Design review of a minibinder against a bacterial diguanylate cyclase

The target was a bacterial diguanylate cyclase, an enzyme that makes the signalling molecule cyclic di-GMP; the sequence used may represent a single domain.

Target sequence: MVARFGGEEFIILSVDNLKENSIAFAERIRKSIENLHIIQNYKITISIGVTLYKKDKNMNELVKEADIALYKAKQNGRNQVLMNE

The starting design was an 88-residue minibinder: SEKYLFLLLIKPDNPKLSEEEIEEIAERILRPARKSSGRKDFYFYFNPNAKGKKKKKKPVILILDYNDDESVKELLEAFEELKEKVNQ

This is the structural model for those sequences.
Amino acid sequence: MVARFGGEEFIILSVDNLKENSIAFAERIRKSIENLHIIQNYKITISIGVTLYKKDKNMNELVKEADIALYKAKQNGRNQVLMNE
Amino acid sequence: SEKYLFLLLIKPDNPKLSEEEIEEIAERILRPARKSSGRKDFYFYFNPNAKGKKKKKKPVILILDYNDDESVKELLEAFEELKEKVNQ
């Protein structure tokens, strides 16, 4: 599931058998956007924060945890995926 | 079998993107998910509601405008459904 959050943010809800697949998927998305400059010759990039659902967490708590990871990704130089475990 | 539910929060690094640029980002987000059907662990598409759809084990991808109350409601409904599919 992809949701546009705050007008410029997107949310994906993903279920998988392997934890590393979420990171690989996020990296595939990031790379696809990094190559996206068809309209103009300037670079568009995204940063992605990832978190694992843990029992008894609600949506707001998950978003906050992912936002912490996203903030770190932007602090580390942007255009990257980080997971908050 | 163990299943894990993840939330990915994605934000452009660029300030002041146009609506056309945001729509292209959304399309590029959806395209890898749909093209990844050949990889069993990375097939993502939306199937969260009770509209008579089959209960397949598949990832859910929903594009929502989070400033829109109906989009937020769909996100929350999908979250509740997906929680039922994981043991955590």

The site centred on two target strands, F10 to D16 and I46 to L52, flanked by largely hydrophobic helix surfaces and polar loops. The binder's first strand, Y4 to P12, formed backbone hydrogen bonds with both, and its two helices lay against the surrounding surface. Every structure here, and every gain, loss or lack of change in binding, was computed rather than measured. Mutations were made in the binder, and each trial was compared with the parent sequence, the best design up to that point.

Trial 1. K11R+P32E+S36Q+V60P gave stronger predicted binding than the starting design. On the binder's first strand, R11 kept lysine's salt bridge to target E9 and added one to target D67, plausibly because its broad guanidinium group could span both acids. In the first helix, E32 formed a salt bridge and Q36 a hydrogen bond with target R28, where proline and serine had offered little. Loop residue P60 made no lasting contact. No mutation could be credited alone, and all four entered the parent sequence.

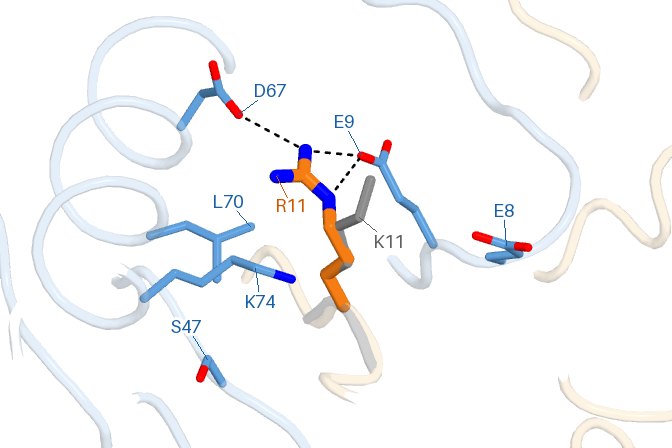
K11R is shown near target E9, D67 and K74, with the old side chain gray, the new one orange and target residues blue. Here and below, any dashes link polar atoms that lie close in one sampled model; the description keeps to bonds found in a majority of the models.

Trial 2. With Y45F+K55R, predicted binding was stronger again. On the binder's second strand, Y45 had only grazed target I11, whereas F45 packed against it and formed a backbone hydrogen bond. Dropping the hydroxyl may have let the ring settle into hydrophobic surroundings. Binder D41 also gained a backbone bond to target V15, while loop position 55 stayed clear of the target. Both mutations were carried forward.

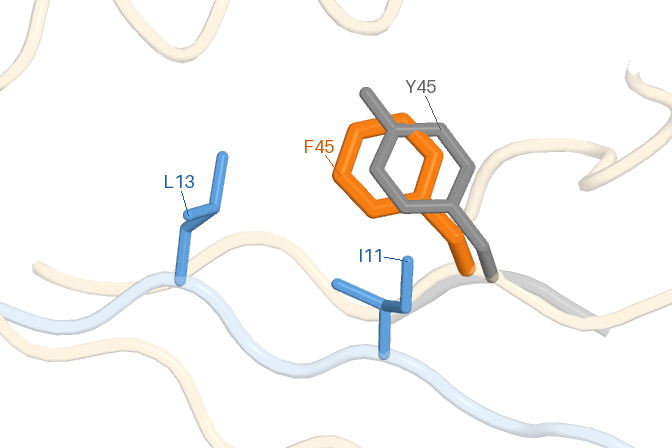
Y45F is shown with target I11 and L13.

Trial 3. L7A+D13E+L75D+F79A made predicted binding much weaker, and the parent sequence stood. Binder L7, on the first strand, and L75 and F79, on the second helix, had all packed against target M59. None of their replacements did, and A79 also gave up target Y53, N58 and L62. In the loop, E13 kept much of aspartate's network and added a salt bridge to target R78. Stripping the hydrophobic cluster was a likely cost.

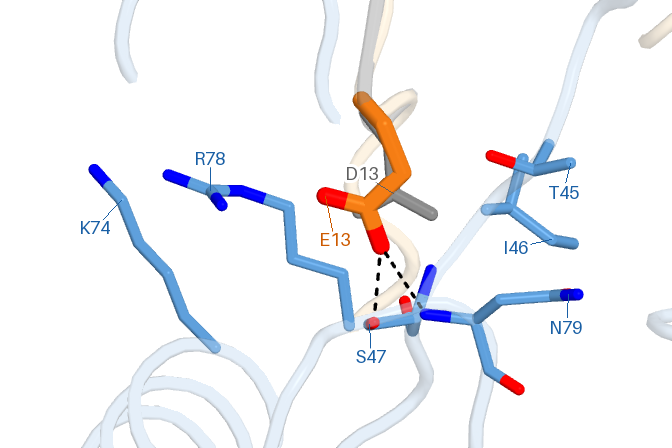
D13E is shown among target T45, S47, R78 and N79.

Trial 4. Predicted binding was weaker for L5V+K35Q+L76F+K83S, which was set aside. On the first strand, the shorter V5 held target Y53 but no longer reached target V15. In the second helix, F76 lost leucine's contact with target M59, and S83 lost lysine's packing on target Y53. Position 35 had scarcely been involved. Several small packing losses may have added up.

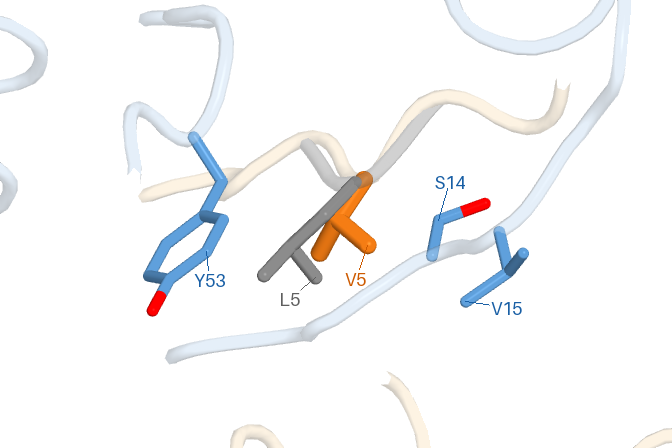
L5V is shown beside target V15 and Y53.

Trial 5. L5Y+E24L+I29N+D41E was much weaker in predicted binding and was dropped. Binder I29, in the first helix, had nestled against target F10, I12 and I29; asparagine hardly met them, suggesting a poor match between an amide and this greasy patch. Loop residue E41 lost the backbone bond to target V15. Y5 kept leucine's partners, and position 24 shifted from target L36 to I38.

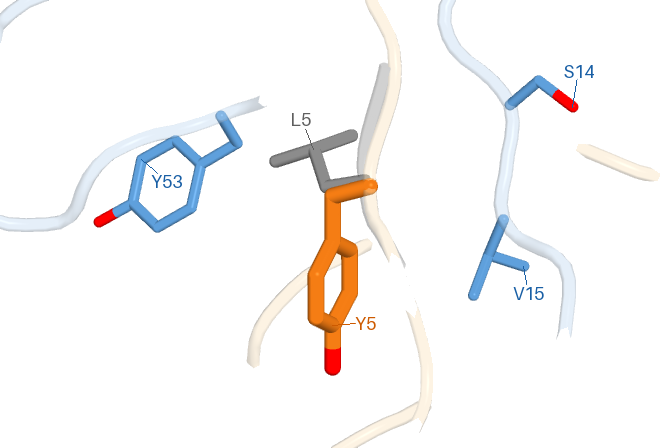
L5Y is shown with target S14, V15 and Y53.

Trial 6. F44I+Y66N left predicted binding about the same, so the parent sequence was retained. On the second strand, I44 kept target I12 but lost F10, and loop residue N66 gave up tyrosine's packing on target M1 and F5. Binder F45 also lost its packing on target I11. These contacts appeared dispensable, although gains elsewhere may have compensated.

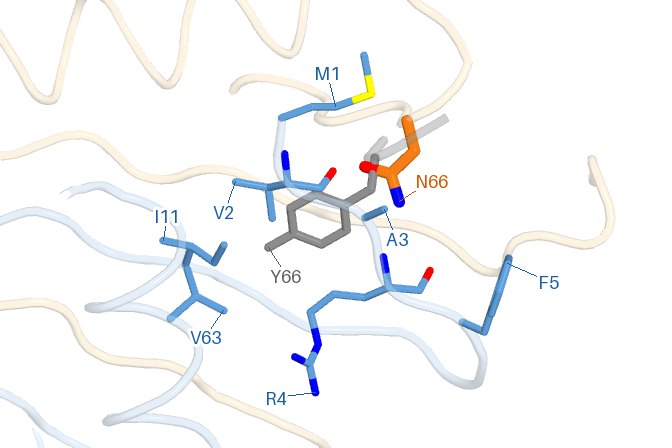
Y66N is shown near target M1, A3, R4 and F5.

Trial 7. A33W+F45Y+F46Y+K83L produced weaker predicted binding and was not kept. In the first helix, W33 extended beyond alanine's partner, target F25, to M1, V2 and I12. However, Y45 and Y46 on the second strand lost their hold on target I11 and F10 respectively, while L83 still met target Y53. Either the added hydroxyls or the bulky tryptophan could have displaced that strand.

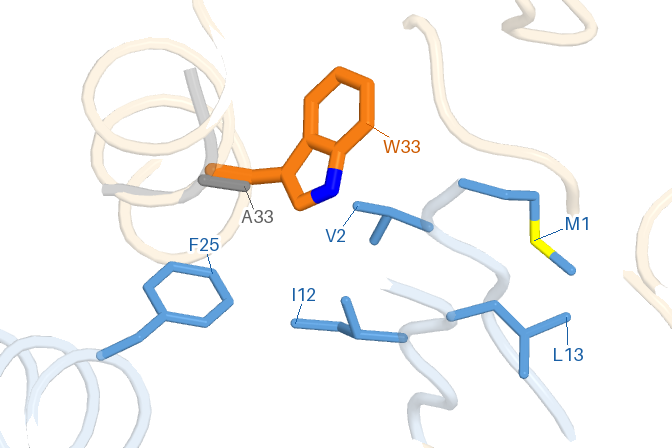
A33W is shown with target M1, V2, I12 and F25.

Trial 8. Predicted binding was essentially unchanged by E32P+Q36S+F44L+N47P, and the parent sequence stayed. The two helix reversions removed the polar bonds to target R28. L44 kept phenylalanine's partners, and loop position 47 moved from target G7 onto E8, E9 and F10. Either the bonds to target R28 had contributed little to the first trial's gain, or the new packing offset their loss.

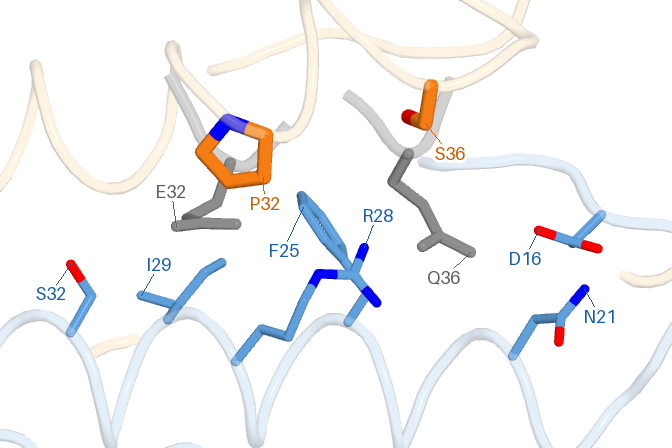
E32P and Q36S are shown near target F25, R28 and S32.

Trial 9. I10Y+P12R+D13Y+Q36I led to much weaker predicted binding and was discarded. Binder D13 had hydrogen-bonded to the target's T45 and S47 and the backbone of I46 and N79. Tyrosine kept none of this, and neighbouring binder R11 and N14 lost backbone-directed bonds too. Y10 lost target I12 and I48, R12 traded packing for a backbone bond to target E8, and I36 packed on target R28 without bonding. Large side chains probably pried this end of the strand away.

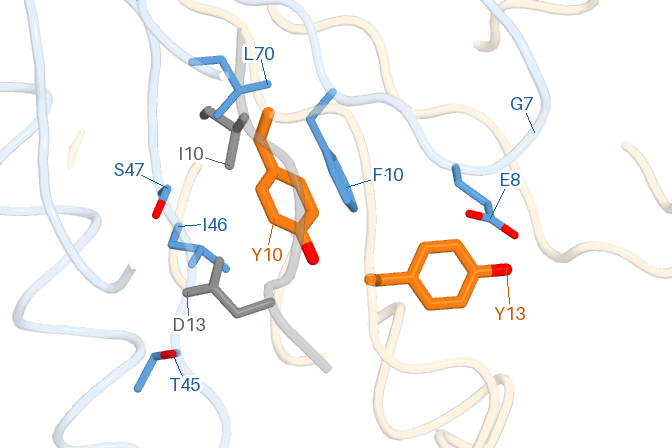
I10Y and D13Y are shown with target F10, T45, I46 and S47.

Trial 10. For L5Y+F6H, predicted binding came out weaker, and neither first-strand mutation was adopted. Y5 again kept leucine's partners. H6 hydrogen-bonded to target S22 but lost phenylalanine's packing on target S14, D16 and F25. The smaller, more polar ring may have filled the space less well, though L5Y had also been in the weaker fifth trial and could not be cleared.

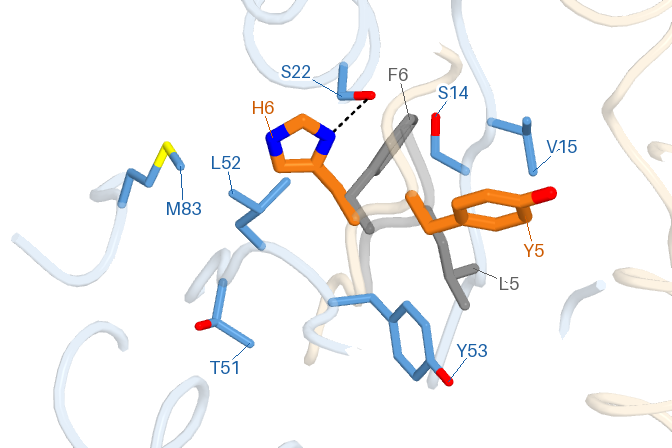
F6H and L5Y are shown near target S14, V15, S22, L52 and Y53.

Trial 11. L7T+D13P+E21D+I25V resulted in much weaker predicted binding, leaving the parent sequence in place. P13, with neither a carboxylate nor a backbone NH, lost the loop's hydrogen bonds, and binder N14 lost its own. T7 no longer reached target I11. In the first helix, D21 lost target Y42 and I44, and V25 lost target I33 and I44. The binder's grip on this target loop appeared to have loosened from both sides.

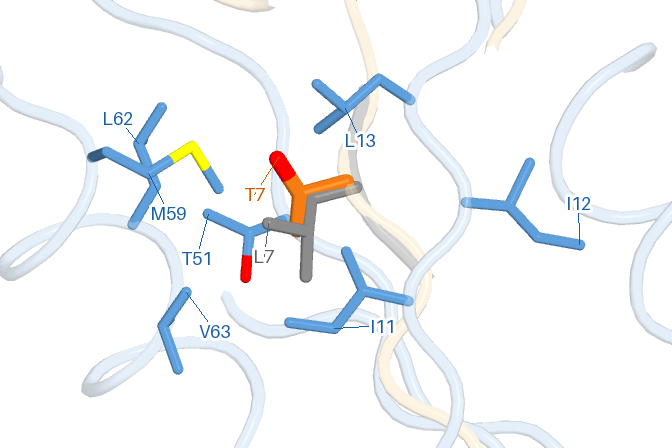
L7T is shown among target I11, L13, T51 and M59.

Trial 12. L8F+Q36E+F42V+L64V made no real difference to predicted binding and was not taken forward. On the first strand, F8 kept all of leucine's partners and added target S22, suggesting room for a larger hydrophobe. E36 formed a salt bridge with target R28 but sat near the like charge of target D16. V42 and V64 largely withdrew from target S14 and I11 respectively.

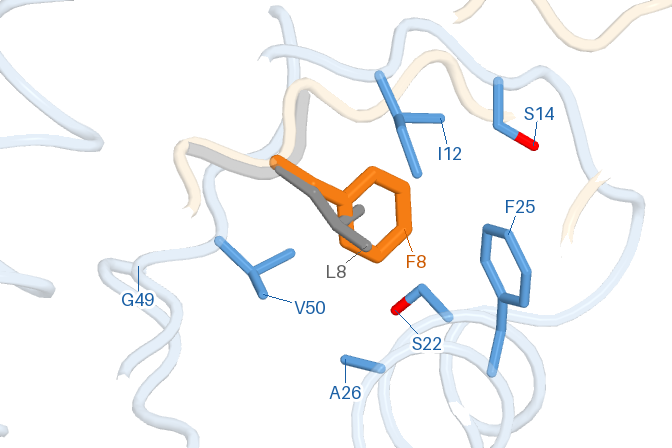
L8F is shown with target I12, S22, F25, A26 and V50.

Trial 13. After F6Y+E21L, predicted binding was about level with the parent sequence, which was kept. Y6 reproduced phenylalanine's contacts, so this partly polar pocket seemed to accept a hydroxyl. In the first helix, L21 exchanged a hydrogen bond to target Y42 for packing on target I38, I39 and Y42, apparently an even trade.

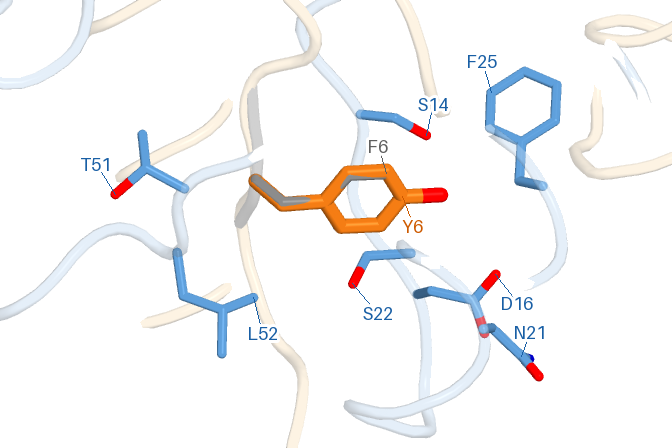
F6Y is shown among target S14, D16, S22, F25 and L52.

Trial 14. A33M+F79I yielded weaker predicted binding and was dropped. M33 added target I12 to alanine's contact. In the second helix, I79 kept target M59 and picked up L13, but lost Y53, N58 and L62. A branched aliphatic side chain may have lacked the ring's reach, although enlarging position 33 had also accompanied a loss in the seventh trial.

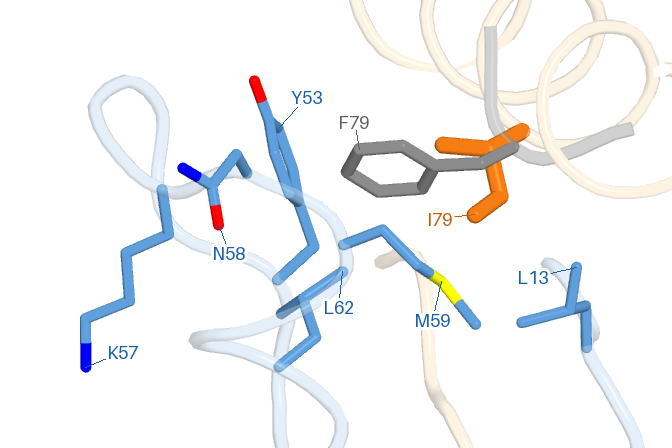
F79I is shown near target L13, Y53, M59 and L62.

Trial 15. Weaker predicted binding followed Y4W+F79S, so the parent sequence remained. At the start of the first strand, W4 kept tyrosine's contacts apart from target N17. S79 only brushed target L13 and M59. Together with the alanine and isoleucine variants, this pointed to the lost ring at position 79 as the likelier cause.

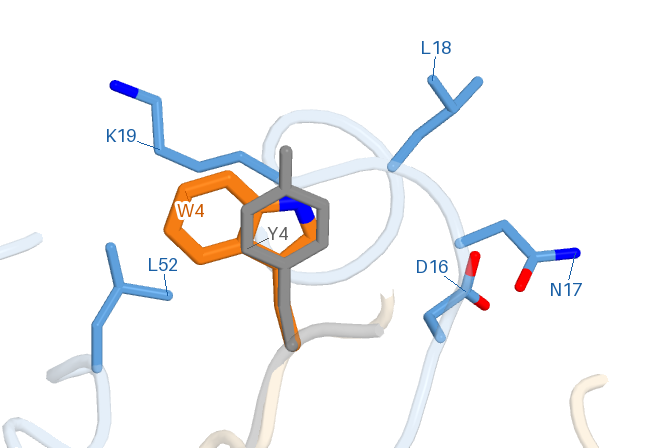
Y4W is shown with target D16, N17, L18, K19 and L52.

Trial 16. L8E+L17I+S18T+L82Q also had weaker predicted binding and was set aside. E8 hydrogen-bonded to target S22 but lost target I12, A26 and I48; a charge probably suited this hydrophobic pocket poorly. Loop residue I17 lost target Y42 and I44, and Q82 in the second helix lost target L13. Position 18 stayed outside the interface.

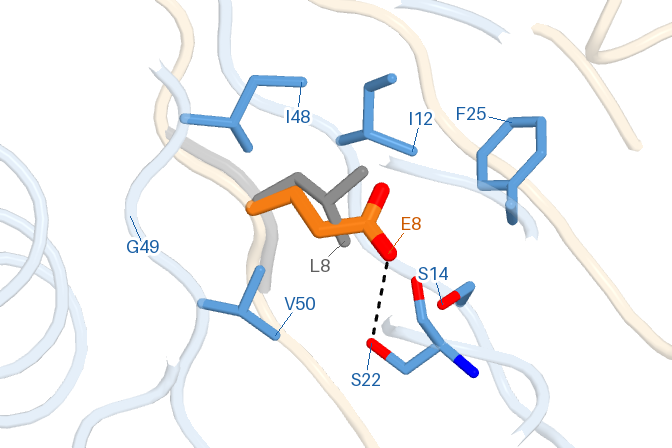
L8E is shown among target I12, S22, F25, I48 and V50.

Trial 17. With I10T+Y66F, predicted binding was weaker, and the pair was not kept. On the first strand, T10 added a hydrogen bond to the backbone of target F10 but lost packing on target F10, I12 and I46. F66 left target M1 and F5. Since asparagine at 66 had lost those contacts without evident cost, the smaller, polar threonine was the more plausible cause.

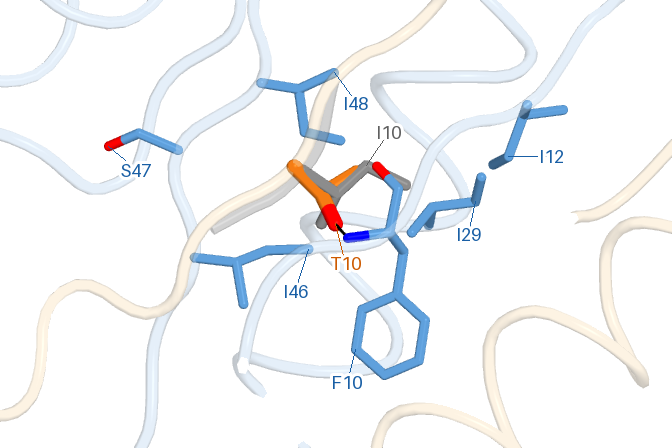
I10T is shown with target F10, I12, I46 and I48.

Trial 18. D13E+Y43E+F44L+K83I ended with weaker predicted binding than the parent sequence. E13 again preserved much of the loop network, and I83 still packed on target Y53. On the second strand, E43 lost the backbone bond to target L13, and L44 lost target F10 and I12. Because F44L had kept those contacts in the eighth trial, Y43E may have unsettled the strand, though a cost from D13E remained possible.

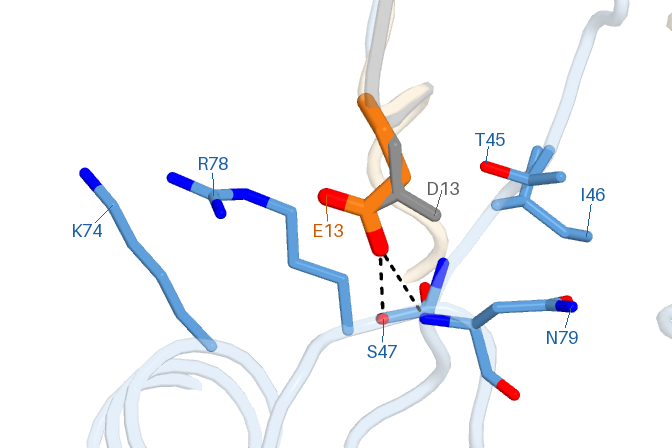
D13E is shown near target T45, I46, S47 and R78.

The best design overall came from the second trial and carried K11R+P32E+S36Q+Y45F+K55R+V60P. Its predicted binding was stronger than the starting design's, and its interface was modelled with confidence.

Final sequence: SEKYLFLLLIRPDNPKLSEEEIEEIAERILREARKQSGRKDFYFFFNPNAKGKKRKKKPPILILDYNDDESVKELLEAFEELKEKVNQ

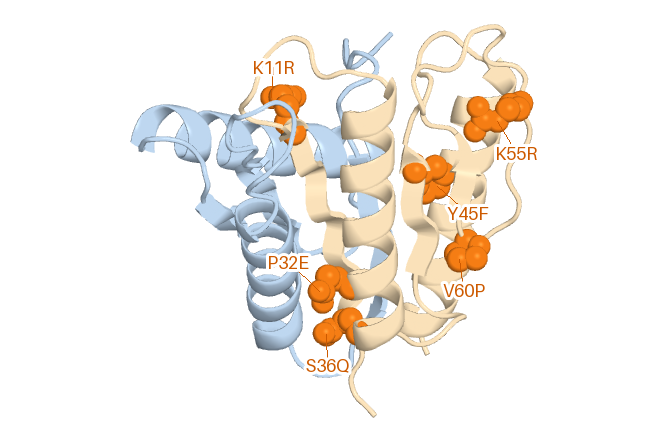
The whole final complex is shown with the target pale blue, the binder pale orange and the side chains that differ from the start as orange spheres.

No mutation was tested alone, so the preferences for this target were inferred from combinations. The predictions favored a binder strand paired with both target strands and carrying hydrophobic side chains at positions 5 to 10: phenylalanine or tyrosine at 6, leucine at 7, leucine or phenylalanine at 8, and isoleucine at 10. At its far end, they favored arginine at 11, facing target E9 and D67, and aspartate at 13, bonded to target T45 and S47.

Around that core, the predictions favored hydrophobic binder residues at 25 and 29 over target F10, a second strand with tyrosine at 43 and phenylalanine at 45 and 46, and phenylalanine at 79 against target Y53, M59 and L62. Binder positions 21, 32, 36, 44 and 66 appeared more forgiving. The changes to avoid, by these predictions, were polar or shortened side chains in the hydrophobic pockets, tyrosine or proline at 13, and loss of the ring at 79. A new hydrogen bond bought at the expense of core packing, as at 6, 8 and 10, came with weaker predicted binding each time.